The target is a 4'-phosphopantetheinyl transferase domain-containing protein from the yeast Yarrowia, possibly just one domain of it.

Target sequence: MTSIGVDILRTARIGQILAGKTRDRFVRKILHPTEITRMSKYPDHVQFVASTFSAKEALFKTLDRQDQKLFEFKEWYRGVDESTGRRLISNPDYRLMAHEEFVVSVSHDGDYTIANVLRKKKE

The binding site spans helices and loops. It includes the target's basic Arg25, Arg28, Lys29 and Lys74, acidic Glu72, Glu75 and Asp93, and nonpolar Pro33, Ile36 and Leu70. The binder is a 114-residue nanobody, numbered sequentially along its chain rather than by an antibody scheme.

Starting design: QVQLVESGGGLVQAEGSLRLSCLVSGDIFDDATLGWYRQAPGKQREFVARIPSRGVTLYADSVRGRFTISKDNSKKTLYLQMGSLQPEDTAVYYCRLLYGGDYWGQGTQVTVSS

Structure prediction before any mutation:
């Protein structure tokens, strides 16, 4: 099965959360531990979190309803397929991970961050 | 400092039952995704069960209907009730906590004899 998820958000929304008292709880609920490590090395934390949150929202929209009920943001993480350079989002415990891949593309300009996720079968 | 300590493993005959416990130190228990994994000799570690901070519990197909994951927030303890045990369930069982970090216990041996 092939499906597409799209998400758009105002980047300033994430900026407000990260400036507030709930910053650490939000980051820990949304980001995988490997992404928290990567964020610490990325100059624009607000954009990093916005891109990651939007990508995971788009991913959620590609899942069927049973898998949506099981969804937790922090279990999924962004990465790169070294052989192709494709940007992926993965969860080793997702039941179909061996057969499917989730290709992600993120753009941002001005006030907005947009993410697209293509769910497709692996070749 | 987050520490996870498993207990309750042991030797049991086939069709028997065991209850594993995982005591978590630290203030992150309530918000964490908690789970059990196992590793049989010569095999890769595999998922057994998960209880997320929100949402429904998830089980591996091989244990569905036989194992039950639960937790007690007041005792900061994760449980795995294992029933109808078979020799194939023999493994070291690990508890896992995901929240901010990825934390694992040292494991408890479960051995199921025929």
């Amino acid at each position: 099965m092939t499906s597409i998820g799209v998400d758009i958000l105002r980047t300033a929304r994430i900026g407000q959360i990260l400036a507030g008292k709930t910053r650490d709880r939000f980051v820990r609920k949304i980001l995988h531990p490997t992404e928290i490590t990567r964020m610490s090395k990325y100059p624009d934390h607000v954009q990093f979190v916005a891109s990651t949150f939007s990508a995971k929202e788009a991913l959620f929209k590609t899942l069927d309803r049973q898998d949506q009920k099981l969804f937790e943001f922090k279990e999924w993480y962004r990465g790169v397929d070294e052989s192709t350079g494709r940007r992926l989002i993965s969860n080793p415990d997702y039941r179909l991970m061996a057969h499917e891949e989730f290709v992600v593309s993120v753009s941002h300009d001005g006030d907005y961050t947009i993410a697209n996720v293509l769910r497709k079968k692996k070749e | 400092q987050v520490q996870l300590v498993e207990s309750g493993g042991g030797l049991v005959q086939a069709e028997g039952s065991l209850r594993l416990s995982c005591l978590v130190s630290g203030d992150i228990f309530d918000d964490a995704t908690l789970g059990w994994y196992r590793q049989a000799p010569g095999k890769q570690r595999e998922f057994v069960a998960r209880i997320p901070s929100r949402g429904v519990t998830l089980y591996a197909d091989s244990v569905r209907g036989r194992f039950t994951i639960s937790k007690d927030n007041s005792k900061k303890t994760l449980y795995l009730q294992m029933g109808s045990l078979q020799p194939e369930d023999t493994a070291v069982y690990y508890c896992r906590l995901l929240y901010g970090g990825d934390y694992w216990g040292q494991g408890t041996q479960v051995t199921v004899s025929s």

Every structure and binding effect described here is computed, not measured. Each trial makes one swap in the incumbent, the best design so far, and is judged against it.

## Trial 1: Thr57Asn

Problem: Is binding up, down or flat after Thr57Asn?

Solution: Predicted binding is far down. The binder's Thr57, in CDR2, only grazes the target's Leu70, yet with asparagine there the nanobody cannot be placed reliably on the target. So slight a contact does not explain the loss. The starting design stays.

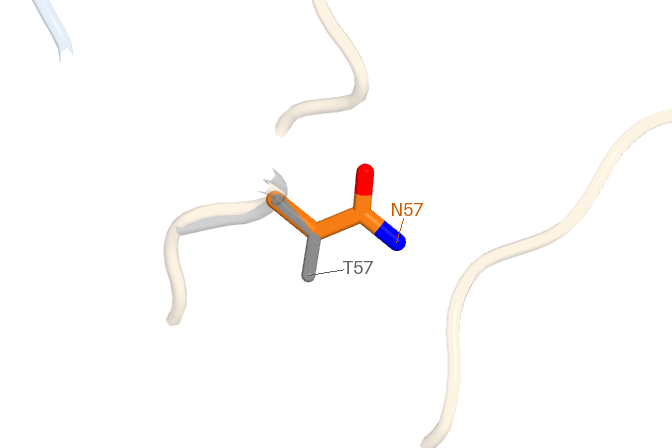
Thr57Asn laid onto the earlier pose, with the old side chain gray and the new one orange; target residues, blue in close-ups, are too distant to appear. The close-ups each come from a single predicted structure, whose polar contacts are dashed; the text counts only contacts that most of the models share.

## Trial 2: Gly100Asp

Problem: Is the Gly100Asp variant a stronger binder than the incumbent?

Solution: No, it is predicted to be far weaker. Gly100 in CDR3 lightly touches the target's Arg28, Pro33 and Ile36, and the variant has no dependable binding pose. Although aspartate could in principle pair with Arg28, there may be no room for a side chain here.

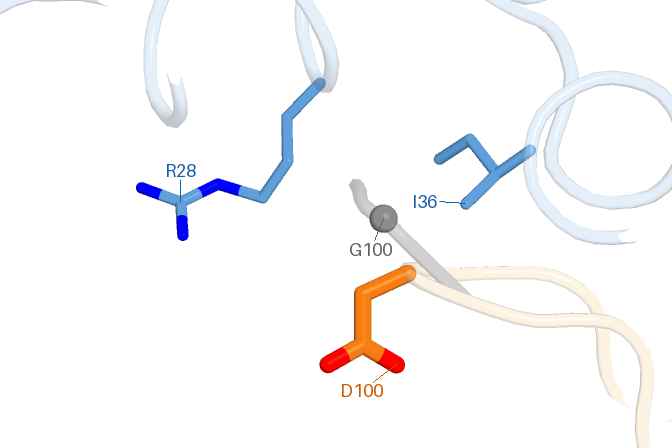
Gly100Asp with the target's Arg28 and Ile36.

## Trial 3: Ser53Asn

Problem: Does the Ser53Asn variant gain or lose affinity for the target?

Solution: It loses a great deal of predicted affinity. Ser53 in CDR2 hydrogen-bonds to the target's Glu72, with a backbone bond contributing, whereas asparagine leaves the binder's placement uncertain. The longer, neutral side chain may disturb those bonds while offering nothing in return.

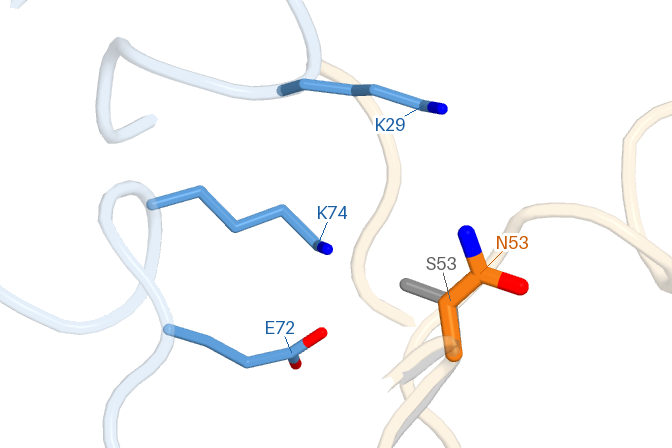
Ser53Asn laid onto the earlier pose, with the target's Lys29, Glu72 and Lys74.

## Trial 4: Ser53Asp

Problem: Is Ser53Asp a good or bad idea for binding?

Solution: A good idea, as predicted affinity rises. Asp53 keeps the backbone hydrogen bond to the target's Glu72 and trades serine's other bond for a salt bridge to the target's Lys29. The binder's Asp31 also gains a salt bridge to Lys29, and its Thr33 packs against Glu72.

Aspartate is about the size of asparagine, so charge probably makes the difference, with attraction to Lys29 outweighing repulsion from nearby Glu72. This variant becomes the incumbent.

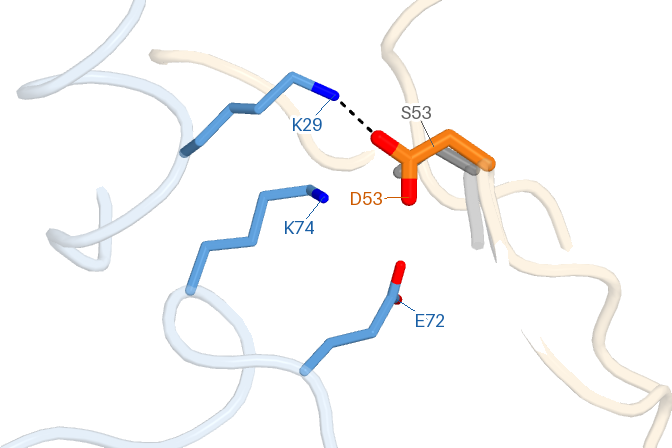
Ser53Asp with the target's Lys29, Glu72 and Lys74.

## Trial 5: Ile28Leu

Problem: After Ile28Leu, is binding up, down or flat?

Solution: Flat, by prediction. Isoleucine and leucine at this CDR1 position both just brush the target's Arg28, so moving a branch of the side chain seems to matter little. The incumbent keeps isoleucine.

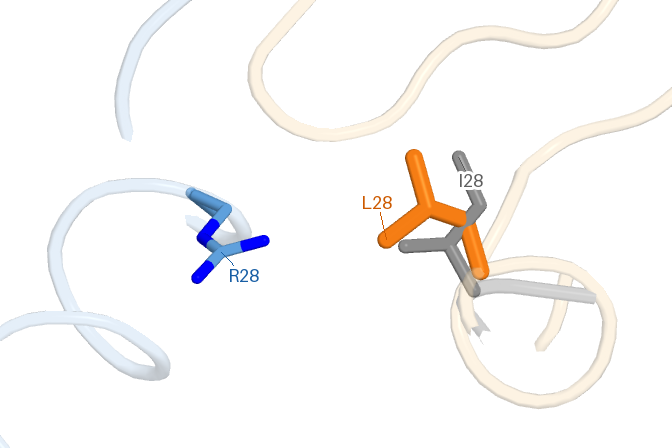
The binder's Ile28Leu swap beside the target's Arg28.

## Trial 6: Gly101Phe

Problem: Does Gly101Phe make a stronger binder than the incumbent?

Solution: No, computed binding is much weaker. Gly101 in CDR3 makes glancing contact with the target's Pro33, and with phenylalanine no convincing complex emerges. An aromatic ring can stack on proline, but here it may be too bulky, or the loop may need glycine's flexibility.

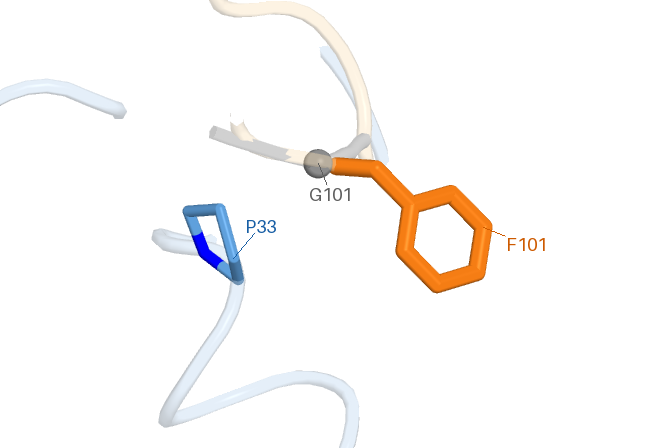
Gly101Phe with the target's Pro33.

## Trial 7: Ala32Gly

Problem: Does Ala32Gly gain or lose affinity?

Solution: It gains predicted affinity. Neither residue at this CDR1 position makes lasting contact with the target, so the contacts give no explanation. Removing the methyl group might help the loop position the binder's neighboring Asp31 and Thr33. The swap is carried forward alongside Ser53Asp.

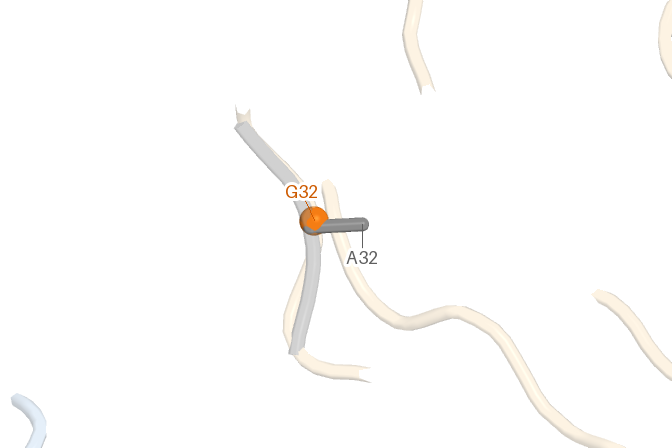
Ala32Gly, with no target residue near enough to draw.

## Trial 8: Thr57Phe

Problem: Thr57Phe: good idea or bad idea for binding?

Solution: Neither, really, since modelled binding holds about steady. Threonine's faint touch on the target's Leu70 disappears, and phenylalanine finds no steady partner. Threonine itself therefore seems dispensable, and the loss in trial 1 may reflect something particular to asparagine. The incumbent stands.

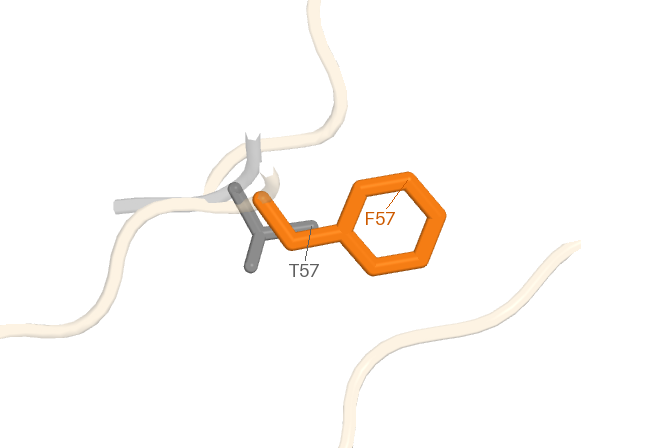
Thr57Phe, with no target residue within drawing range.

## Trial 9: Gly100Ala

Problem: Does binding go up, go down or stay flat with Gly100Ala?

Solution: It goes sharply down in the prediction. Glycine lies lightly against the target's Arg28, Pro33 and Ile36, but adding just a methyl group leaves no trustworthy pose. This suggests a very tight space, or a CDR3 backbone shape that only glycine adopts easily.

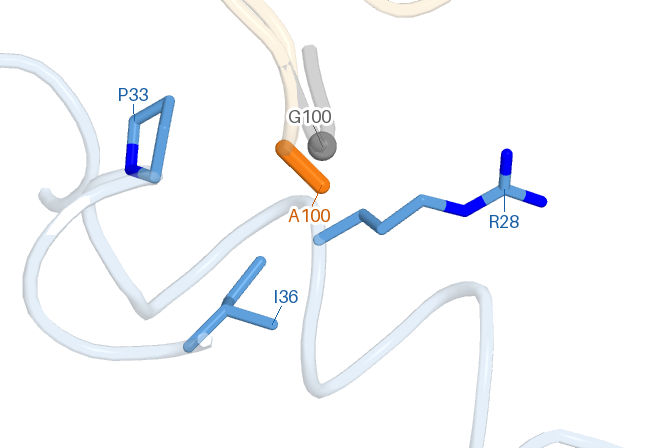
Gly100Ala laid onto the earlier pose, with the target's Arg28, Pro33 and Ile36.

## Trial 10: Asp31Tyr

Problem: Is the Asp31Tyr variant a stronger binder than the incumbent?

Solution: No, it is expected to be weaker. Asp31 in CDR1 forms salt bridges with the target's Arg25 and Lys29. Tyrosine hydrogen-bonds to Arg25 and rests against it, but these neutral contacts apparently cannot replace the charge pairing.

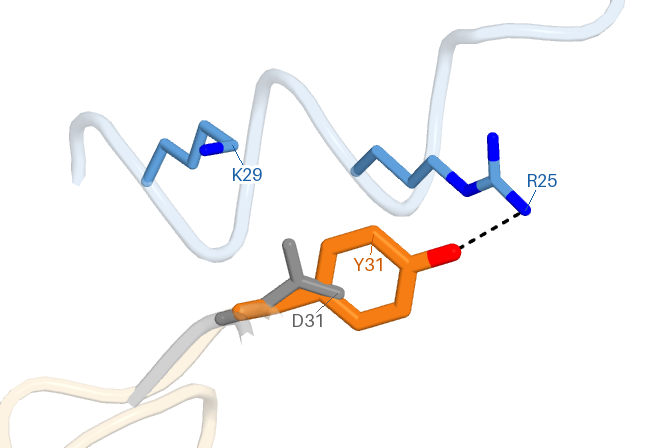
Asp31Tyr with the target's Arg25 and Lys29.

## Trial 11: Pro52Thr

Problem: Does the Pro52Thr variant gain or lose affinity?

Solution: It gains predicted affinity by a large margin. Threonine packs against the target's Glu72, as proline does at this CDR2 position. Elsewhere, the binder's Thr33 loses its hydrogen bond and packing with Glu72, and its Asp53 loses a salt bridge that it makes to the target's Lys74 in the incumbent.

These contacts do not account for the gain. One possibility is that lifting proline's backbone constraint lets CDR2 sit with less strain. Pro52Thr joins the incumbent.

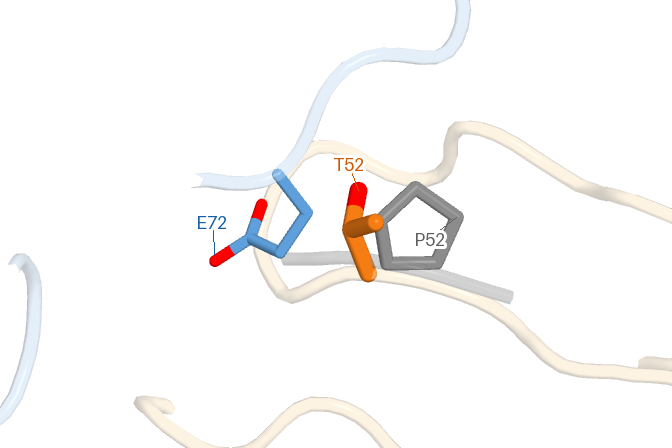
Pro52Thr with the target's Glu72.

## Trial 12: Tyr99Glu

Problem: Is Tyr99Glu a good or bad idea for binding?

Solution: A bad idea, as predicted binding drops. Tyr99 in CDR3 lies against the target's Arg28 and Lys29. Glutamate keeps the packing with Arg28 and forms salt bridges to it and to the target's Lys74.

However, the binder's Asp31 loses its salt bridges to the target's Arg25 and Lys29, gaining only a backbone hydrogen bond to Lys74, while the binder's Thr33 loses its bond to that lysine. The new charge pairs seem to come at the cost of a better network.

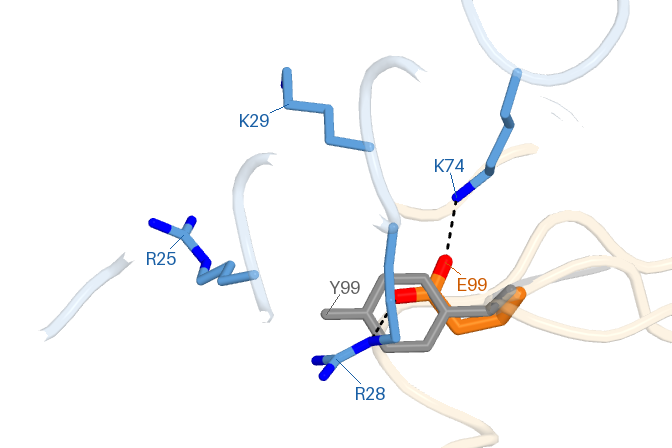
Tyr99Glu with the target's Arg25, Arg28, Lys29 and Lys74.

## Trial 13: Leu34Lys

Problem: Is binding up, down or flat after Leu34Lys?

Solution: Modelled binding is far down. Neither residue at this CDR1 position steadily touches the target. The binder's Asp31 and Thr33 pick up contacts among the target's Glu72, Lys74 and Glu75, but framework residues Tyr37 and Phe47 lose their packing against the target's Asp93. Leucine probably faces the nanobody's core, where a charge could distort the binding surface.

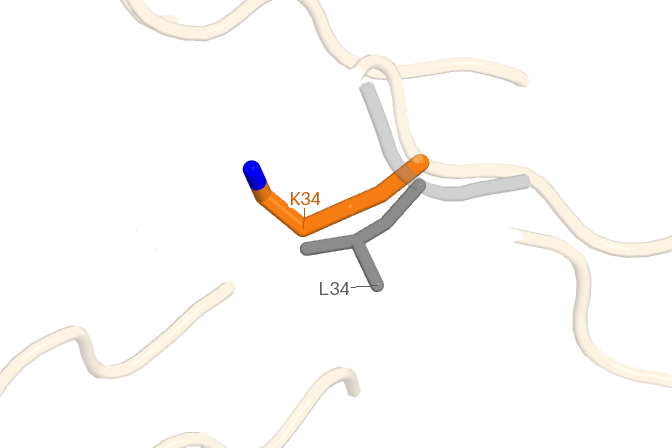
Leu34Lys, with no target residue close enough to show.

## Trial 14: Gly100Tyr

Problem: Does the Gly100Tyr variant bind more strongly than the incumbent?

Solution: No, it is predicted to bind far more weakly. Glycine skims the target's Arg28, Pro33 and Ile36, while tyrosine leaves the pose unresolved. Acidic, small and aromatic replacements all fare alike, which points to a need for glycine itself.

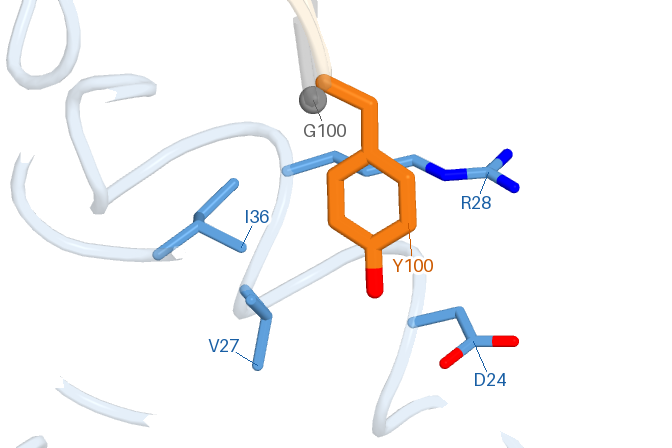
Gly100Tyr with the target's Asp24, Val27, Arg28 and Ile36.

## Trial 15: Asp31Arg

Problem: Is affinity gained or lost with Asp31Arg?

Solution: Much of the predicted affinity is lost. The salt bridges to the target's Arg25 and Lys29 vanish, arginine finds no stable contact, and the pose shifts. The binder's Asp53 and Tyr99 also let go of Lys29, and its Thr52 leaves the target's Glu72. Repulsion from the basic patch would explain why arginine costs more than neutral tyrosine.

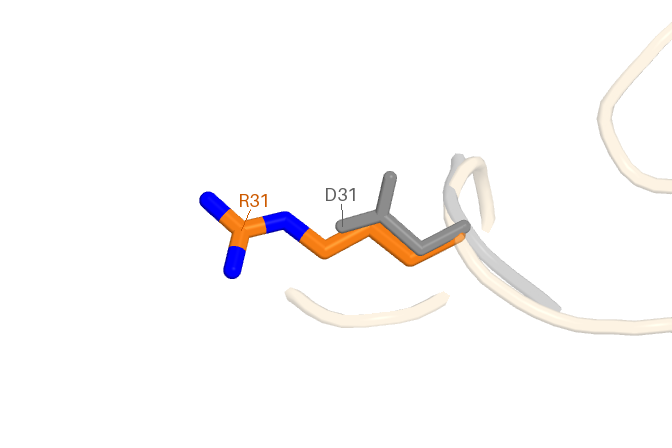
Asp31Arg with the old binder laid onto the new pose and no target residue near enough to draw.

## Trial 16: Leu98Gln

Problem: Leu98Gln: good idea or bad idea for binding?

Solution: A bad idea, with a steep drop in computed binding. Leu98 in CDR3 nestles against the target's Pro33, Lys74 and Glu75. Glutamine still meets Pro33 and Lys74 and hydrogen-bonds to the Lys74 backbone, but no longer packs against Glu75. The binder's Arg54 also gains a bond to the backbone of the target's Phe71. The added bonds apparently do not repay the cost of putting a polar amide where leucine fits.

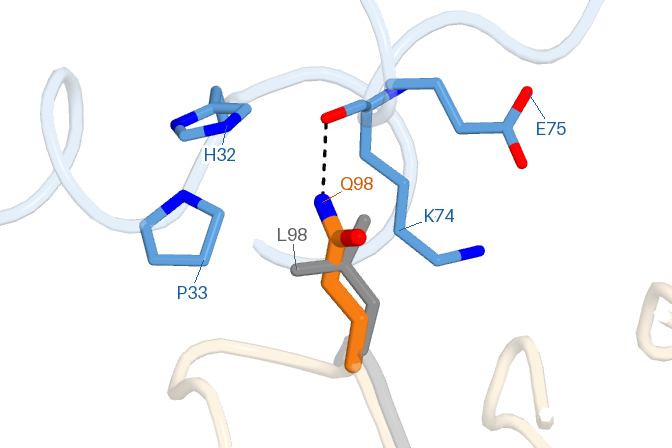
Leu98Gln with the target's His32, Pro33, Lys74 and Glu75.

## Trial 17: Thr52Arg

Problem: After Thr52Arg, is binding up, down or flat?

Solution: Far down, according to the prediction. Threonine simply rests against the target's Glu72. Arginine adds a salt bridge to it, hydrogen bonds to the target's backbone at Lys69, Leu70 and Phe71, and packing against Leu70. The binder's Thr33 and Tyr99 gain contacts too, while its Val56 loses touch with Leu70.

The contacts alone do not explain so large a loss. Arginine may displace Val56 and crowd positive charge between the binder's Arg50 and Arg54. Threonine stays.

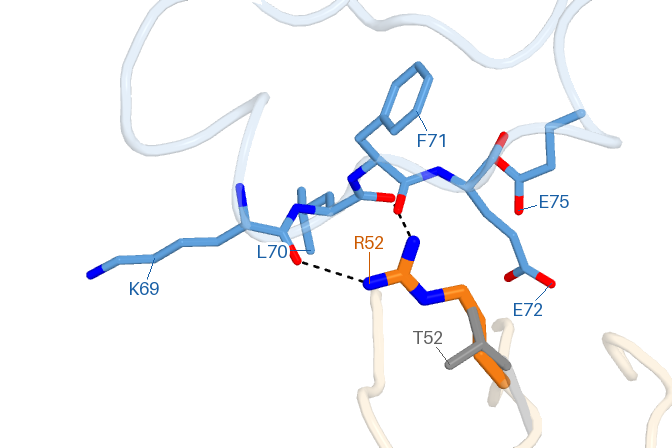
Thr52Arg with the target's Lys69, Leu70, Phe71, Glu72 and Glu75.

## What this target wants

The best design is Ala32Gly/Pro52Thr/Ser53Asp. It is predicted to bind far better than the starting design, and its interface is modelled with confidence.

Final sequence: QVQLVESGGGLVQAEGSLRLSCLVSGDIFDDGTLGWYRQAPGKQREFVARITDRGVTLYADSVRGRFTISKDNSKKTLYLQMGSLQPEDTAVYYCRLLYGGDYWGQGTQVTVSS

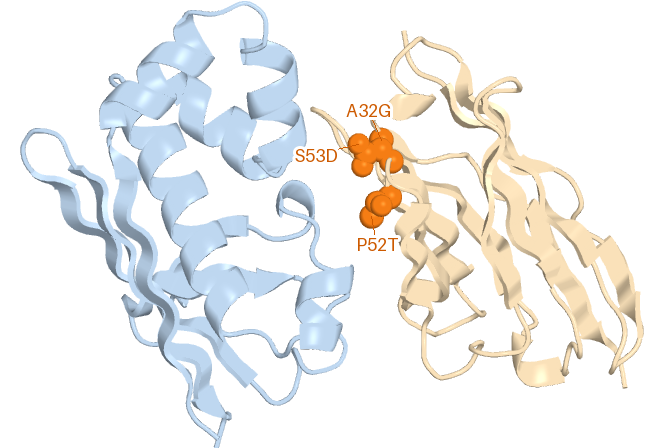
The whole final complex, with the target pale blue, the binder pale orange and the side chains that differ from the start as orange spheres.

The predictions favor aspartate at binder positions 31 and 53, where both pair with the target's Lys29 and Asp31 also reaches its Arg25. In CDR3 they favor nonpolar Leu98 against the target's Pro33, Lys74 and Glu75, and aromatic Tyr99 against its Arg28 and Lys29. Compact threonine suits position 52, beside the target's Glu72. Glycine is preferred at 32, 100 and 101, probably for loop shape or clearance.

Other modelled contacts carry the interface but go untested by swaps. The binder's Arg50, Arg54 and Arg96 pair with the target's Glu75, Glu72 and Asp93, respectively. Its Tyr37 and Phe47 also meet Asp93, while its Thr33, Val56 and Asp102 contact the target's Lys74, Leu70 and Pro33 in turn.

In the binder, the predictions disfavor removing or reversing the charge at 31, asparagine at 53 or 57, lysine at 34, any side chain tried at 100, and a bulky ring at 101. They also disfavor arginine at 52, glutamine at 98 and glutamate at 99, each of which adds polar bonds while disturbing existing contacts.